# Changing an antibody Fv against a DUF3562 protein, step by step

The target was a DUF3562 domain-containing protein from Mycobacteriaceae, possibly a single domain of it: MIELSEQQIIDQLAQRLADAHVSVAPDRVAAVVHQEYSRFTGSPIRDFVPLFVERNARAELSRLGC

The starting binder was this antibody Fv: VH: EVQLVQSGAEVKKPGSSVKVSCKASGYTFSDYITSWVRQAPGQGLEWMGEIFALFDKAYYAQKFQGRVTITADESTSTAYMELSSLRSEDTAVYYCARWDDLTGSYDYWGQGTLVTVSS VL: NFMLTQPHSVSESPGKTVTISCTRSSGSIGDSEVQWYQQRPGSAPTTVIYRDDERPSGVPDRFSGSIDSSSNSASLTISGLKTEDEADYYCQSSDRDNSSYVFGGGTKLTVL

Predicted starting complex, target first:
């Protein structure tokens, strides 16, 4: 079993959220996820980054899908 | 309203340990990182370590590795910092602070706990 | 870890402008975002700038932050100084390589 890189985990998150948020264009979902991810570039503790990115992206996507 | 309320001041002898508590209210404790930062009298701020209660996982500054233990109790929304083998230079105010990942900053701080180490 | 170096003290008259520097000793200042905290005597710190140049709600727009890549530093600028601005100011950044948070040494601002 191959362990995914941090970037690969974020890319898979973007795809999963695009599939779940059909009212938002997939490219826009990807942009939201990568914008949230970019906020963590300098963050020192990496273990939690994908969880925070998903949480923050879901909140922004809910605002957009209104 | 977000609050972090810390345990009261302590006077300790060299070589002993101290455990400071930080009770969170007004937010979901497990959603945030809680950090411990100390300040010796007349000195600056010094990061000691942090815990993310959701994973029950703590990280420590290298300077304190082996002397500090940071824990959390989700059922009481309380973080703890224990510093062992106390020396006089450990006399400081110890703060807990919430790290807000949206702003990338410490947005709420406890009131501080003075720990005095003297013989 | 890198260090963040601040002047020990700065002073300026009410109504004037002051700039507090925060110089990173190794690596690039742009590798991580810089926060600024204000600490009045006997109180816990409060955030005045986050993400280099953003202000929390309730912080006056006379507080501003900036980054200077050529001097490898961040700056906190306070215009229209008021006596209530007299406090200690700390910059803070993150050291991803050492999994740690770094505070500057602090600057005592005196408003004369």
């Amino acid at each position: 079993m191959i362990e995914l890189s941090e970037q690969q985990i974020i890319d898979q998150l973007a795809q999963r959220l695009a599939d779940a948020h059909v009212s938002v264009a997939p490219d826009r979902v990807a942009a939201v996820v990568h914008q949230e991810y970019s906020r963590f570039t300098g963050s020192p503790i990496r273990d939690f980054v994908p969880l925070f990115v998903e949480r923050n992206a879901r909140a922004e996507l809910s605002r957009l899908g209104c | 309203e977000v609050q972090l309320v810390q345990s009261g001041a302590e006077v300790k002898k060299p070589g002993s340990s101290v455990k400071v508590s930080c009770k969170a209210s007004g937010y979901t404790f497990s959603d945030y990182i809680t950090s411990w930062v100390r300040q010796a009298p007349g000195q600056g701020l010094e990061w000691m370590g942090e815990i993310f209660a959701l994973f029950d996982k703590a990280y420590y500054a290298q300077k304190f590795q082996g002397r500090v233990t940071i824990t959390a109790d989700e059922s009481t929304s309380t973080a703890y910092m224990e510093l062992s083998s106390l020396r006089s230079e450990d006399t400081a105010v110890y703060y807990c602070a919430r790290w807000d990942d949206l702003t990338g900053s410490y947005d709420y701080w406890g009131q501080g706990t003075l720990v005095t180490v003297s013989s | 870890n890198f260090m963040l170096t601040q002047p020990h003290s700065v002073s300026e008259s009410p109504g004037k402008t002051v700039t507090i520097s925060c110089t990173r000793s190794s690596g690039s200042i742009g590798d991580s975002e810089v926060q600024w905290y204000q600490q009045r005597p006997g109180s816990a710190p409060t955030t005045v700038i986050y993400r280099d140049d953003e202000r929390p709600s309730g912080v006056p727009d006379r507080f501003s932050g900036s980054i200077d890549s050529s001097s490898n530093s961040a700056s906190l600028t306070i215009s229209g100084l008021k006596t209530e601005d007299e406090a200690d100011y700390y910059c803070q950044s993150s050291d991803r390589d050492n999994s740690s948070y770094v505070f500057g040494g602090g600057t005592k601002l005196t408003v004369l």

Residues are numbered sequentially along each chain, not by an antibody scheme. Binder residues carry the prefix VH or VL, and all others belong to the target. However plausible they look, the structures and binding effects described here were computed, never measured.

The site centred on a loop, T41 to I45, and the helices on either side. F40, P44, I45, F48, L51 and F52 offered nonpolar surface, while R39, R46, D47, R55 and N56 offered charges and hydrogen bonds. VH initially covered the region around F48 and F52, and VL lay along the loop. Each step was built on and compared with the incumbent, the best design up to that point.

## Step 1: VL P56A and VL S94G

With VL P56A and VL S94G, the binder was predicted to grip the target better. VL position 56 made no lasting contact before or after. VL S94 had rested on P44, whereas the glycine only brushed G42 and P44, and VH W99 now settled against F52. Removing a side chain may have let the Fv seat differently, but neither change was tested alone. Both were carried forward.

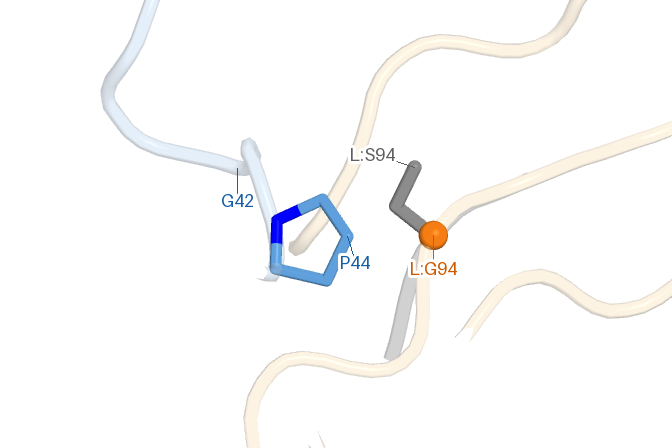
VL S94G is shown beside G42 and P44, with the old side chain gray, the new one orange and target residues blue. These views use one predicted model apiece and draw its polar contacts as dashes; some don't hold up in repeat predictions, and the text doesn't count them.

## Step 2: VH F52L and VL Y101W

The predicted affinity conferred by VH F52L and VL Y101W roughly equalled the incumbent's. The leucine kept target F48 and F52 but lost L51, which VH L54 picked up. The tryptophan lay on P44 as the tyrosine had, and VH W99 left F52. Gains and losses apparently balanced, and the incumbent stayed.

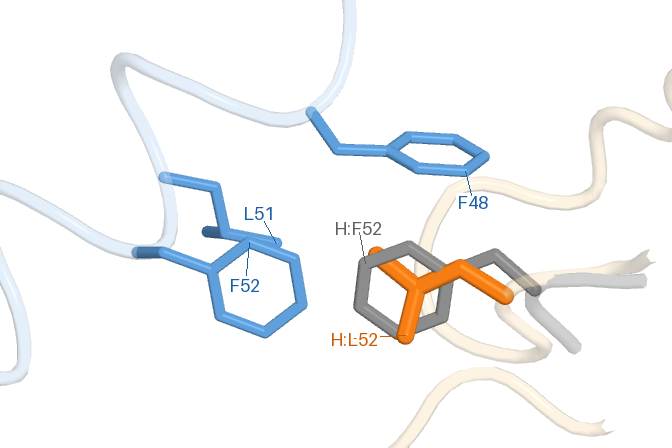
VH F52L is shown with target F48, L51 and F52.

## Step 3: VH F55V and VL S32A

The binder carrying VH F55V and VL S32A outperformed the incumbent in modelled binding. Valine covered F48 and L51 as the larger ring had, and alanine kept serine's place against G42. VL R51 traded packing on R39 for a hydrogen bond to its backbone. Compact nonpolar side chains seemed sufficient here, although the contacts did not show which change helped. Both joined the incumbent.

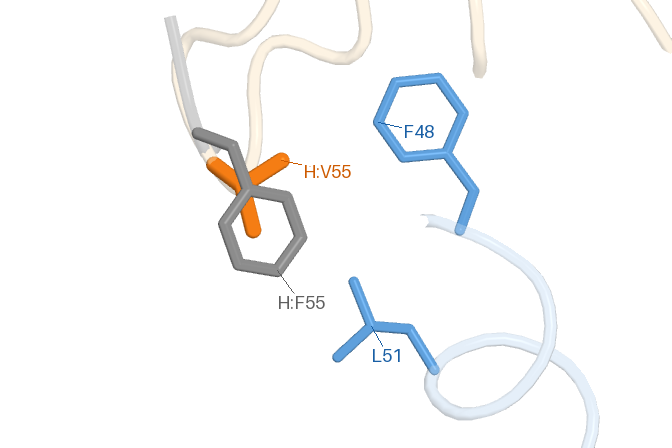
VH F55V is shown with F48 and L51.

## Step 4: VL D95W and VL Y101I

The variant with VL D95W and VL Y101I behaved in the prediction as a severely compromised binder. VL D95 had grazed P44 and VL Y101 had leaned on it, but the variant could not be placed reliably, so its contacts were unknown. Adding bulk at one position while removing a ring at another may have distorted CDR-L3. Both changes were discarded.

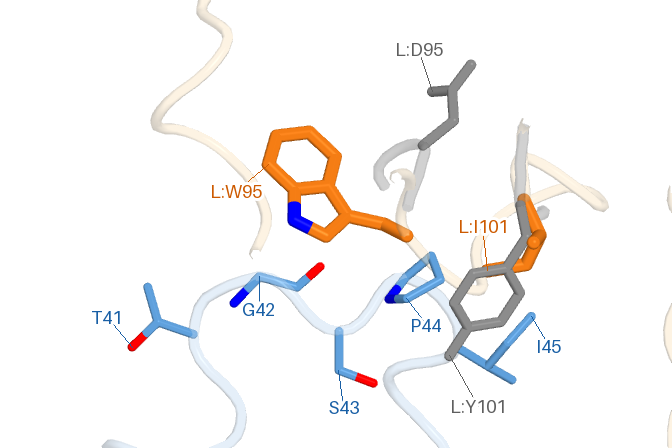
VL D95W and VL Y101I are laid onto the earlier design's pose beside T41 to I45.

## Step 5: VH V55F and VH D101Y

Computed binding after VH V55F and VH D101Y was far worse than the incumbent's. No dependable arrangement of the complex emerged. The first change restored a ring that had earlier fitted against F48 and L51. The second removed an aspartate that touched F40 and F52, formed a salt bridge with R55 and hydrogen-bonded to N56. A bulky, neutral tyrosine cannot supply that salt bridge, a plausible but unproven cause. Neither change was kept.

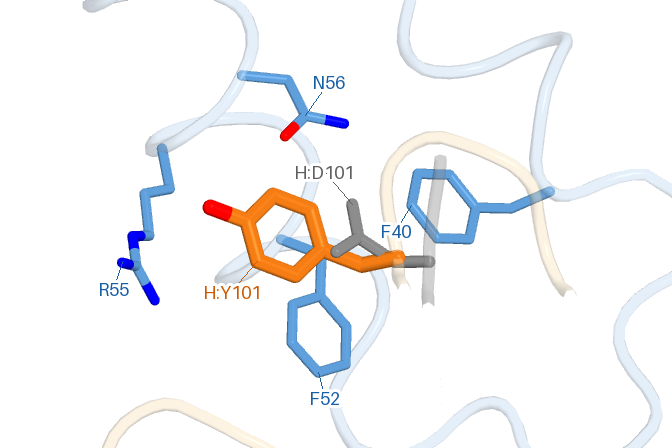
VH D101Y is shown with F40, F52, R55 and N56.

## Step 6: VH K57M and VH Y59F

Swapping in VH K57M and VH Y59F left a much weaker predicted binder. The lysine had formed a salt bridge with D47, and the tyrosine had hydrogen-bonded to it. Their replacements kept the nonpolar contacts and lay against D47 without bonding to it. Covering a carboxylate while denying it polar partners is generally costly, which probably explained the loss. The pair was dropped.

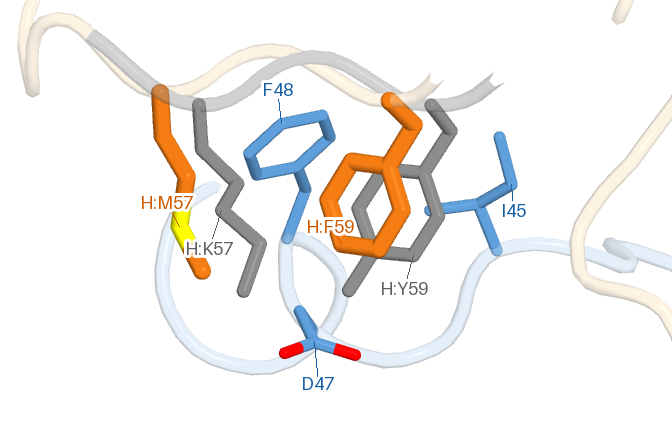
VH Y59F and VH K57M are shown with I45, D47 and F48.

## Step 7: VL R96G and VL S99I

With VL R96G and VL S99I, the binder was expected to grip the target worse. The arginine had lain against P44 and R46, despite sharing the latter's charge, while glycine scarcely reached P44. Isoleucine met I45 more fully than serine had. Lost packing or a looser loop may have outweighed any relief from repulsion, and the incumbent stood.

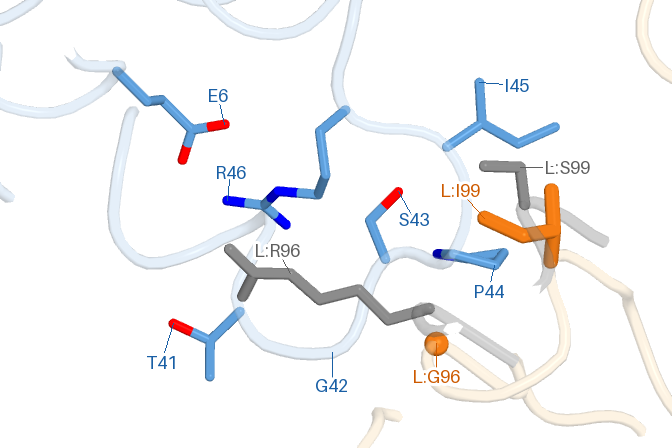
VL R96G and VL S99I are shown with E6 and T41 to R46.

## Step 8: VH D101S and VL S99D

The computed affinity conferred by VH D101S and VL S99D trailed the incumbent's by a wide margin. Serine still touched F40 and F52, but the R55 salt bridge became a hydrogen bond and the bond to N56 vanished. VL position 99 skimmed P44 and I45 before and after. Weaker pairing with R55 and a new charge near nonpolar residues could both have hurt. Neither change was retained.

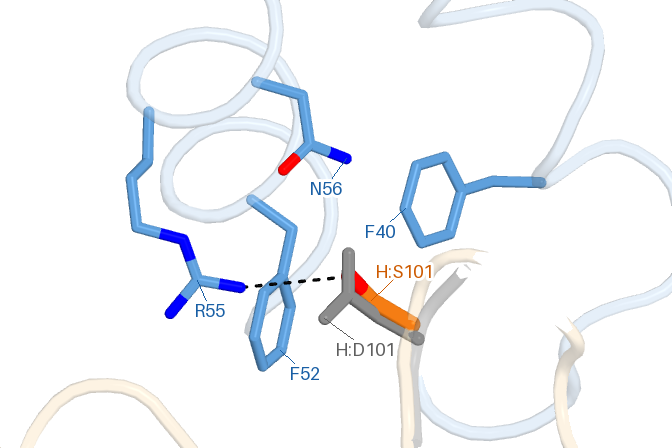
VH D101S is shown with F40, F52, R55 and N56.

## Step 9: VL S99D

The binder carrying VL S99D alone underperformed the incumbent in predicted binding. Like serine, the aspartate only skimmed P44 and I45, which offered its charge no partner. Elsewhere, VH D31 gained a salt bridge with R55 and VL E33 replaced VL A32 against G42, so the contacts gave no clear explanation. The change was dropped, but its milder loss suggested that VH D101S had done additional harm in step 8.

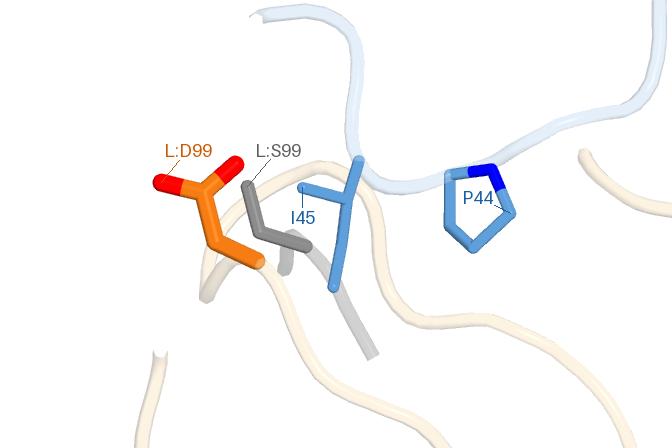
VL S99D is shown with P44 and I45.

## Step 10: VH F52Y and VL Y101R

The variant with VH F52Y and VL Y101R was modelled as a compromised binder. The new VH tyrosine retained target F48, L51 and F52, while the arginine lay on I45 instead of P44. Contacts shifted around G42, and VH W99 lost F52. Either a hydroxyl in a nonpolar patch or the missing ring on P44 could have been responsible. Both changes were set aside.

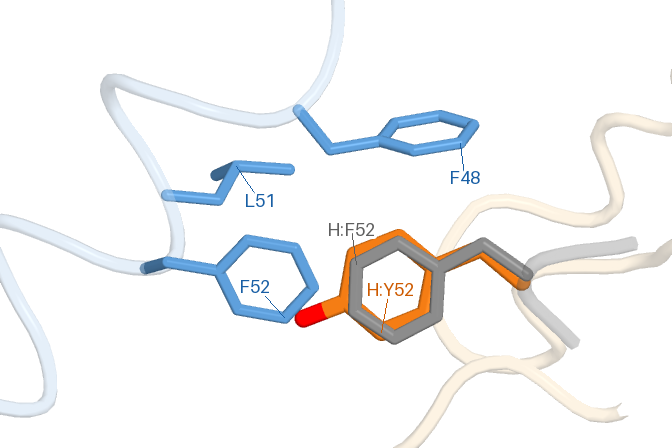
VH F52Y is shown with target F48, L51 and F52.

## Step 11: VH L102Q

Predicted binding after VH L102Q was on par with the incumbent's. Leucine had made only glancing contact with R39 and N56, whereas the glutamine made a backbone hydrogen bond with R39 and also bonded to N56. Such bonds often merely replace bonds to water, which may be why they brought no clear gain. The leucine stayed.

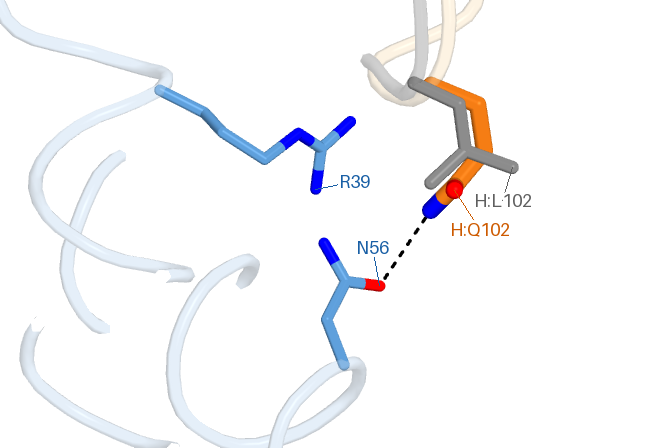
VH L102Q is shown with R39 and N56.

## Step 12: VH I33L and VL A32N

Once VH I33L and VL A32N were swapped in, the binder was predicted to be far weaker. Leucine still met F48 and F52, but VH F52 lost L51 and VH W99 lost target F52. Asparagine hovered along T41 to P44 without alanine's close fit on G42. Altered branching in VH, a larger polar group in VL, or both may have unsettled the neighbouring packing. The incumbent remained.

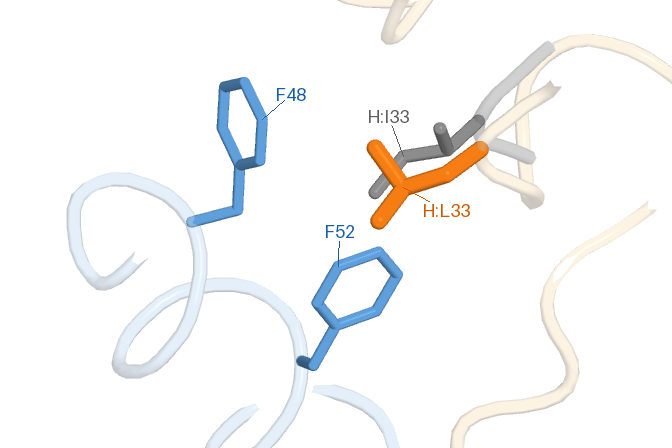
VH I33L is shown with target F48 and F52.

## Step 13: VH V55F and VH L102R

With VH V55F and VH L102R, the modelled grip on the target was about the same. Phenylalanine covered F48 and L51 as valine had, and arginine just grazed N56. VH D101 lost contact with F40, and VL R51 lost its bond to R39. Both changed positions appeared tolerant, though opposing effects could have cancelled. Neither change was adopted.

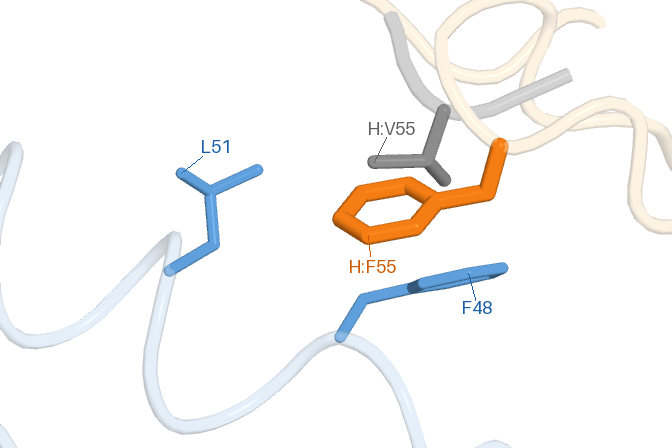
VH V55F is shown with F48 and L51.

## Step 14: VH Y59M and VL Y101V

The expected affinity conferred by VH Y59M and VL Y101V fell far below the incumbent's. Methionine lay against D47 but lacked the tyrosine's hydrogen bond to it and its packing on I45 and F48. Valine contacted I45 in place of P44. The pair was rejected, and it echoed steps 4, 6 and 10 in hinting that these tyrosines mattered, although neither was ever changed alone.

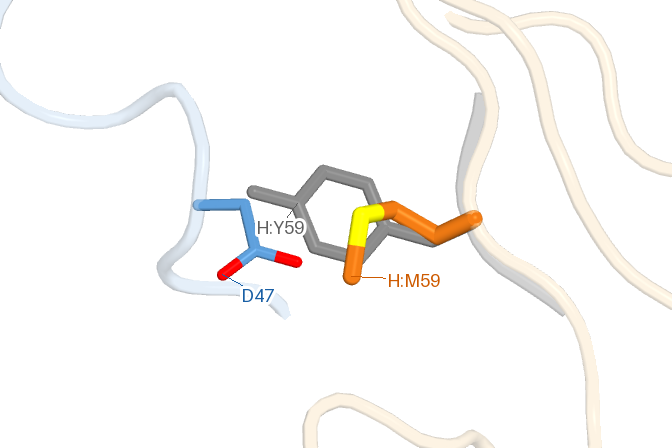
VH Y59M is shown beside D47, with the old binder laid onto the new pose.

## Step 15: VL D31E and VL R51S

The binder carrying VL D31E and VL R51S roughly matched the incumbent in computed binding. The longer acid stayed at the fringe, brushing T41 as well as G42. Serine gave up the arginine's hydrogen bond to the R39 backbone but also removed a positive charge from beside R39. Those effects may have offset each other, and the incumbent was unchanged.

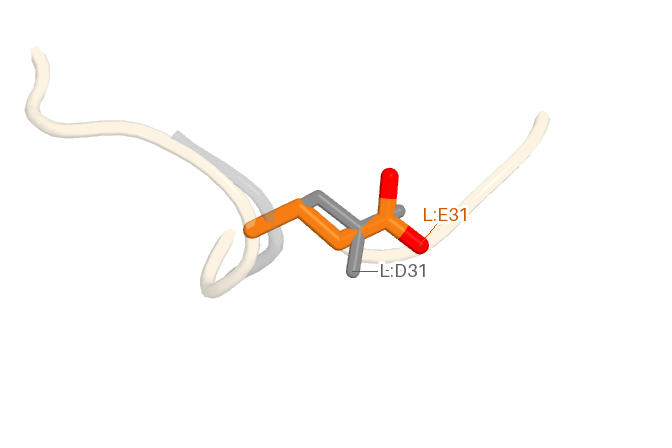
VL D31E is shown with no target residue near enough to draw.

## Step 16: VH G104L

Variant VH G104L behaved in the prediction as an improved binder. Glycine had made no lasting contact, whereas leucine reached F40. Covering more of that aromatic ring probably supplied the gain, which came even though VL R51 lost its hydrogen bond to R39. This single change was carried into the new incumbent.

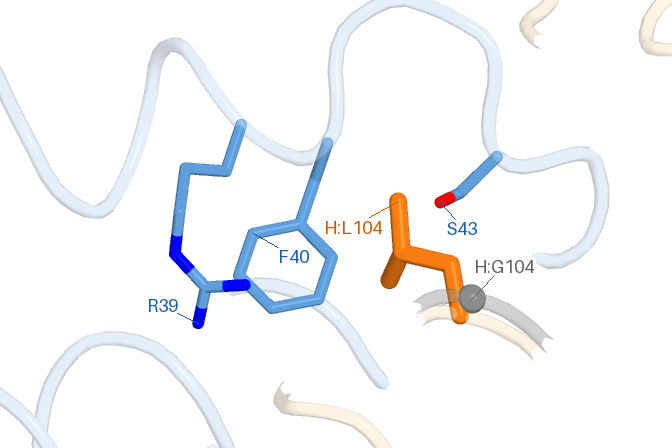
VH G104L is shown with R39, F40 and S43.

## Step 17: VH I33F

Modelled binding after VH I33F was worse than the incumbent's. The ring kept F48 and F52 and added I45, but the salt bridge between VH K57 and D47 disappeared. The extra bulk seemed to buy nonpolar contact at the price of a more valuable charge pair, and isoleucine was retained.

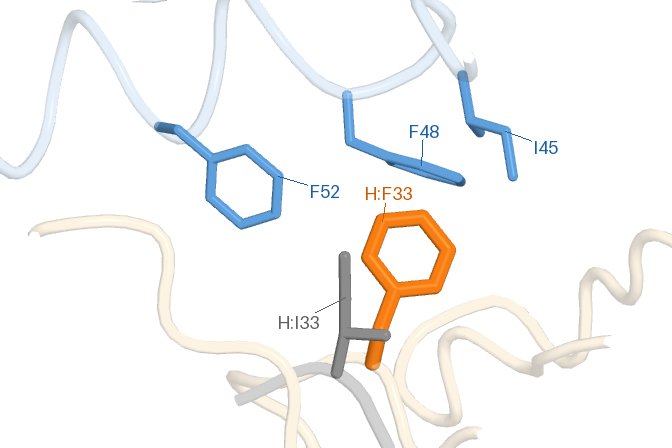
VH I33F is shown with target I45, F48 and F52.

## Step 18: VH E50Y

Swapping in VH E50Y gave a weaker predicted binder. Glutamate had hardly reached I45 and F48, while tyrosine pressed on both, and other binder residues also closed around I45. However, VH Y59 lost its packing on I45 and F48, and VL R96 lost P44. The new ring probably displaced better-placed neighbours, and it was not kept.

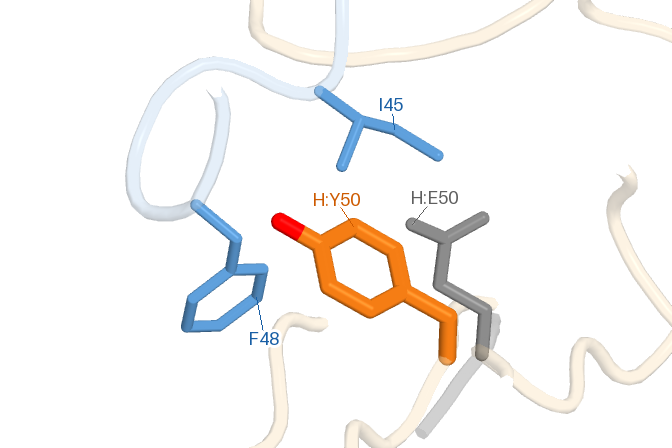
VH E50Y is shown with I45 and F48.

## The resulting design

The best design was the incumbent from step 16: VH: EVQLVQSGAEVKKPGSSVKVSCKASGYTFSDYITSWVRQAPGQGLEWMGEIFALVDKAYYAQKFQGRVTITADESTSTAYMELSSLRSEDTAVYYCARWDDLTLSYDYWGQGTLVTVSS VL: NFMLTQPHSVSESPGKTVTISCTRSSGSIGDAEVQWYQQRPGSAPTTVIYRDDERASGVPDRFSGSIDSSSNSASLTISGLKTEDEADYYCQSGDRDNSSYVFGGGTKLTVL

It carried VH F55V, VH G104L, VL S32A, VL P56A and VL S94G. It was predicted to bind far better than the starting Fv, with moderate confidence in the modelled interface.

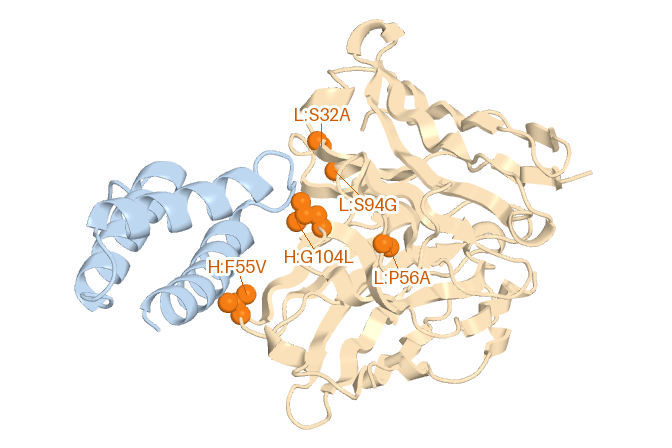
The whole final complex is shown with the target pale blue, the binder pale orange and side chains that differ from the start as orange spheres.

## What this target wanted from a binder

The predictions favored well-fitted nonpolar cover for F48, L51 and F52, supplied by VH I33, VH F52, VH V55 and VH W99, with valine or phenylalanine both workable at VH position 55. Leucine at VH position 104, reaching F40, was the only gain traced to a single change.

They also favored polar partners around that patch: an acid at VH position 101 for R55 and N56, and a positive charge at VH position 57 with a tyrosine at VH position 59 for D47. Along the target loop, the better designs had small residues at VL positions 32 and 94, arginine at VL position 96 and an aromatic ring on P44 at VL position 101. Most of these preferences were inferred from paired changes. VH position 102 and VL positions 31 and 51 appeared more permissive.

The predictions argued against stripping the partners from D47 or R55, placing an acid at VL position 99, and crowding rings into VH positions 33 or 50, where new contacts came at the expense of existing ones.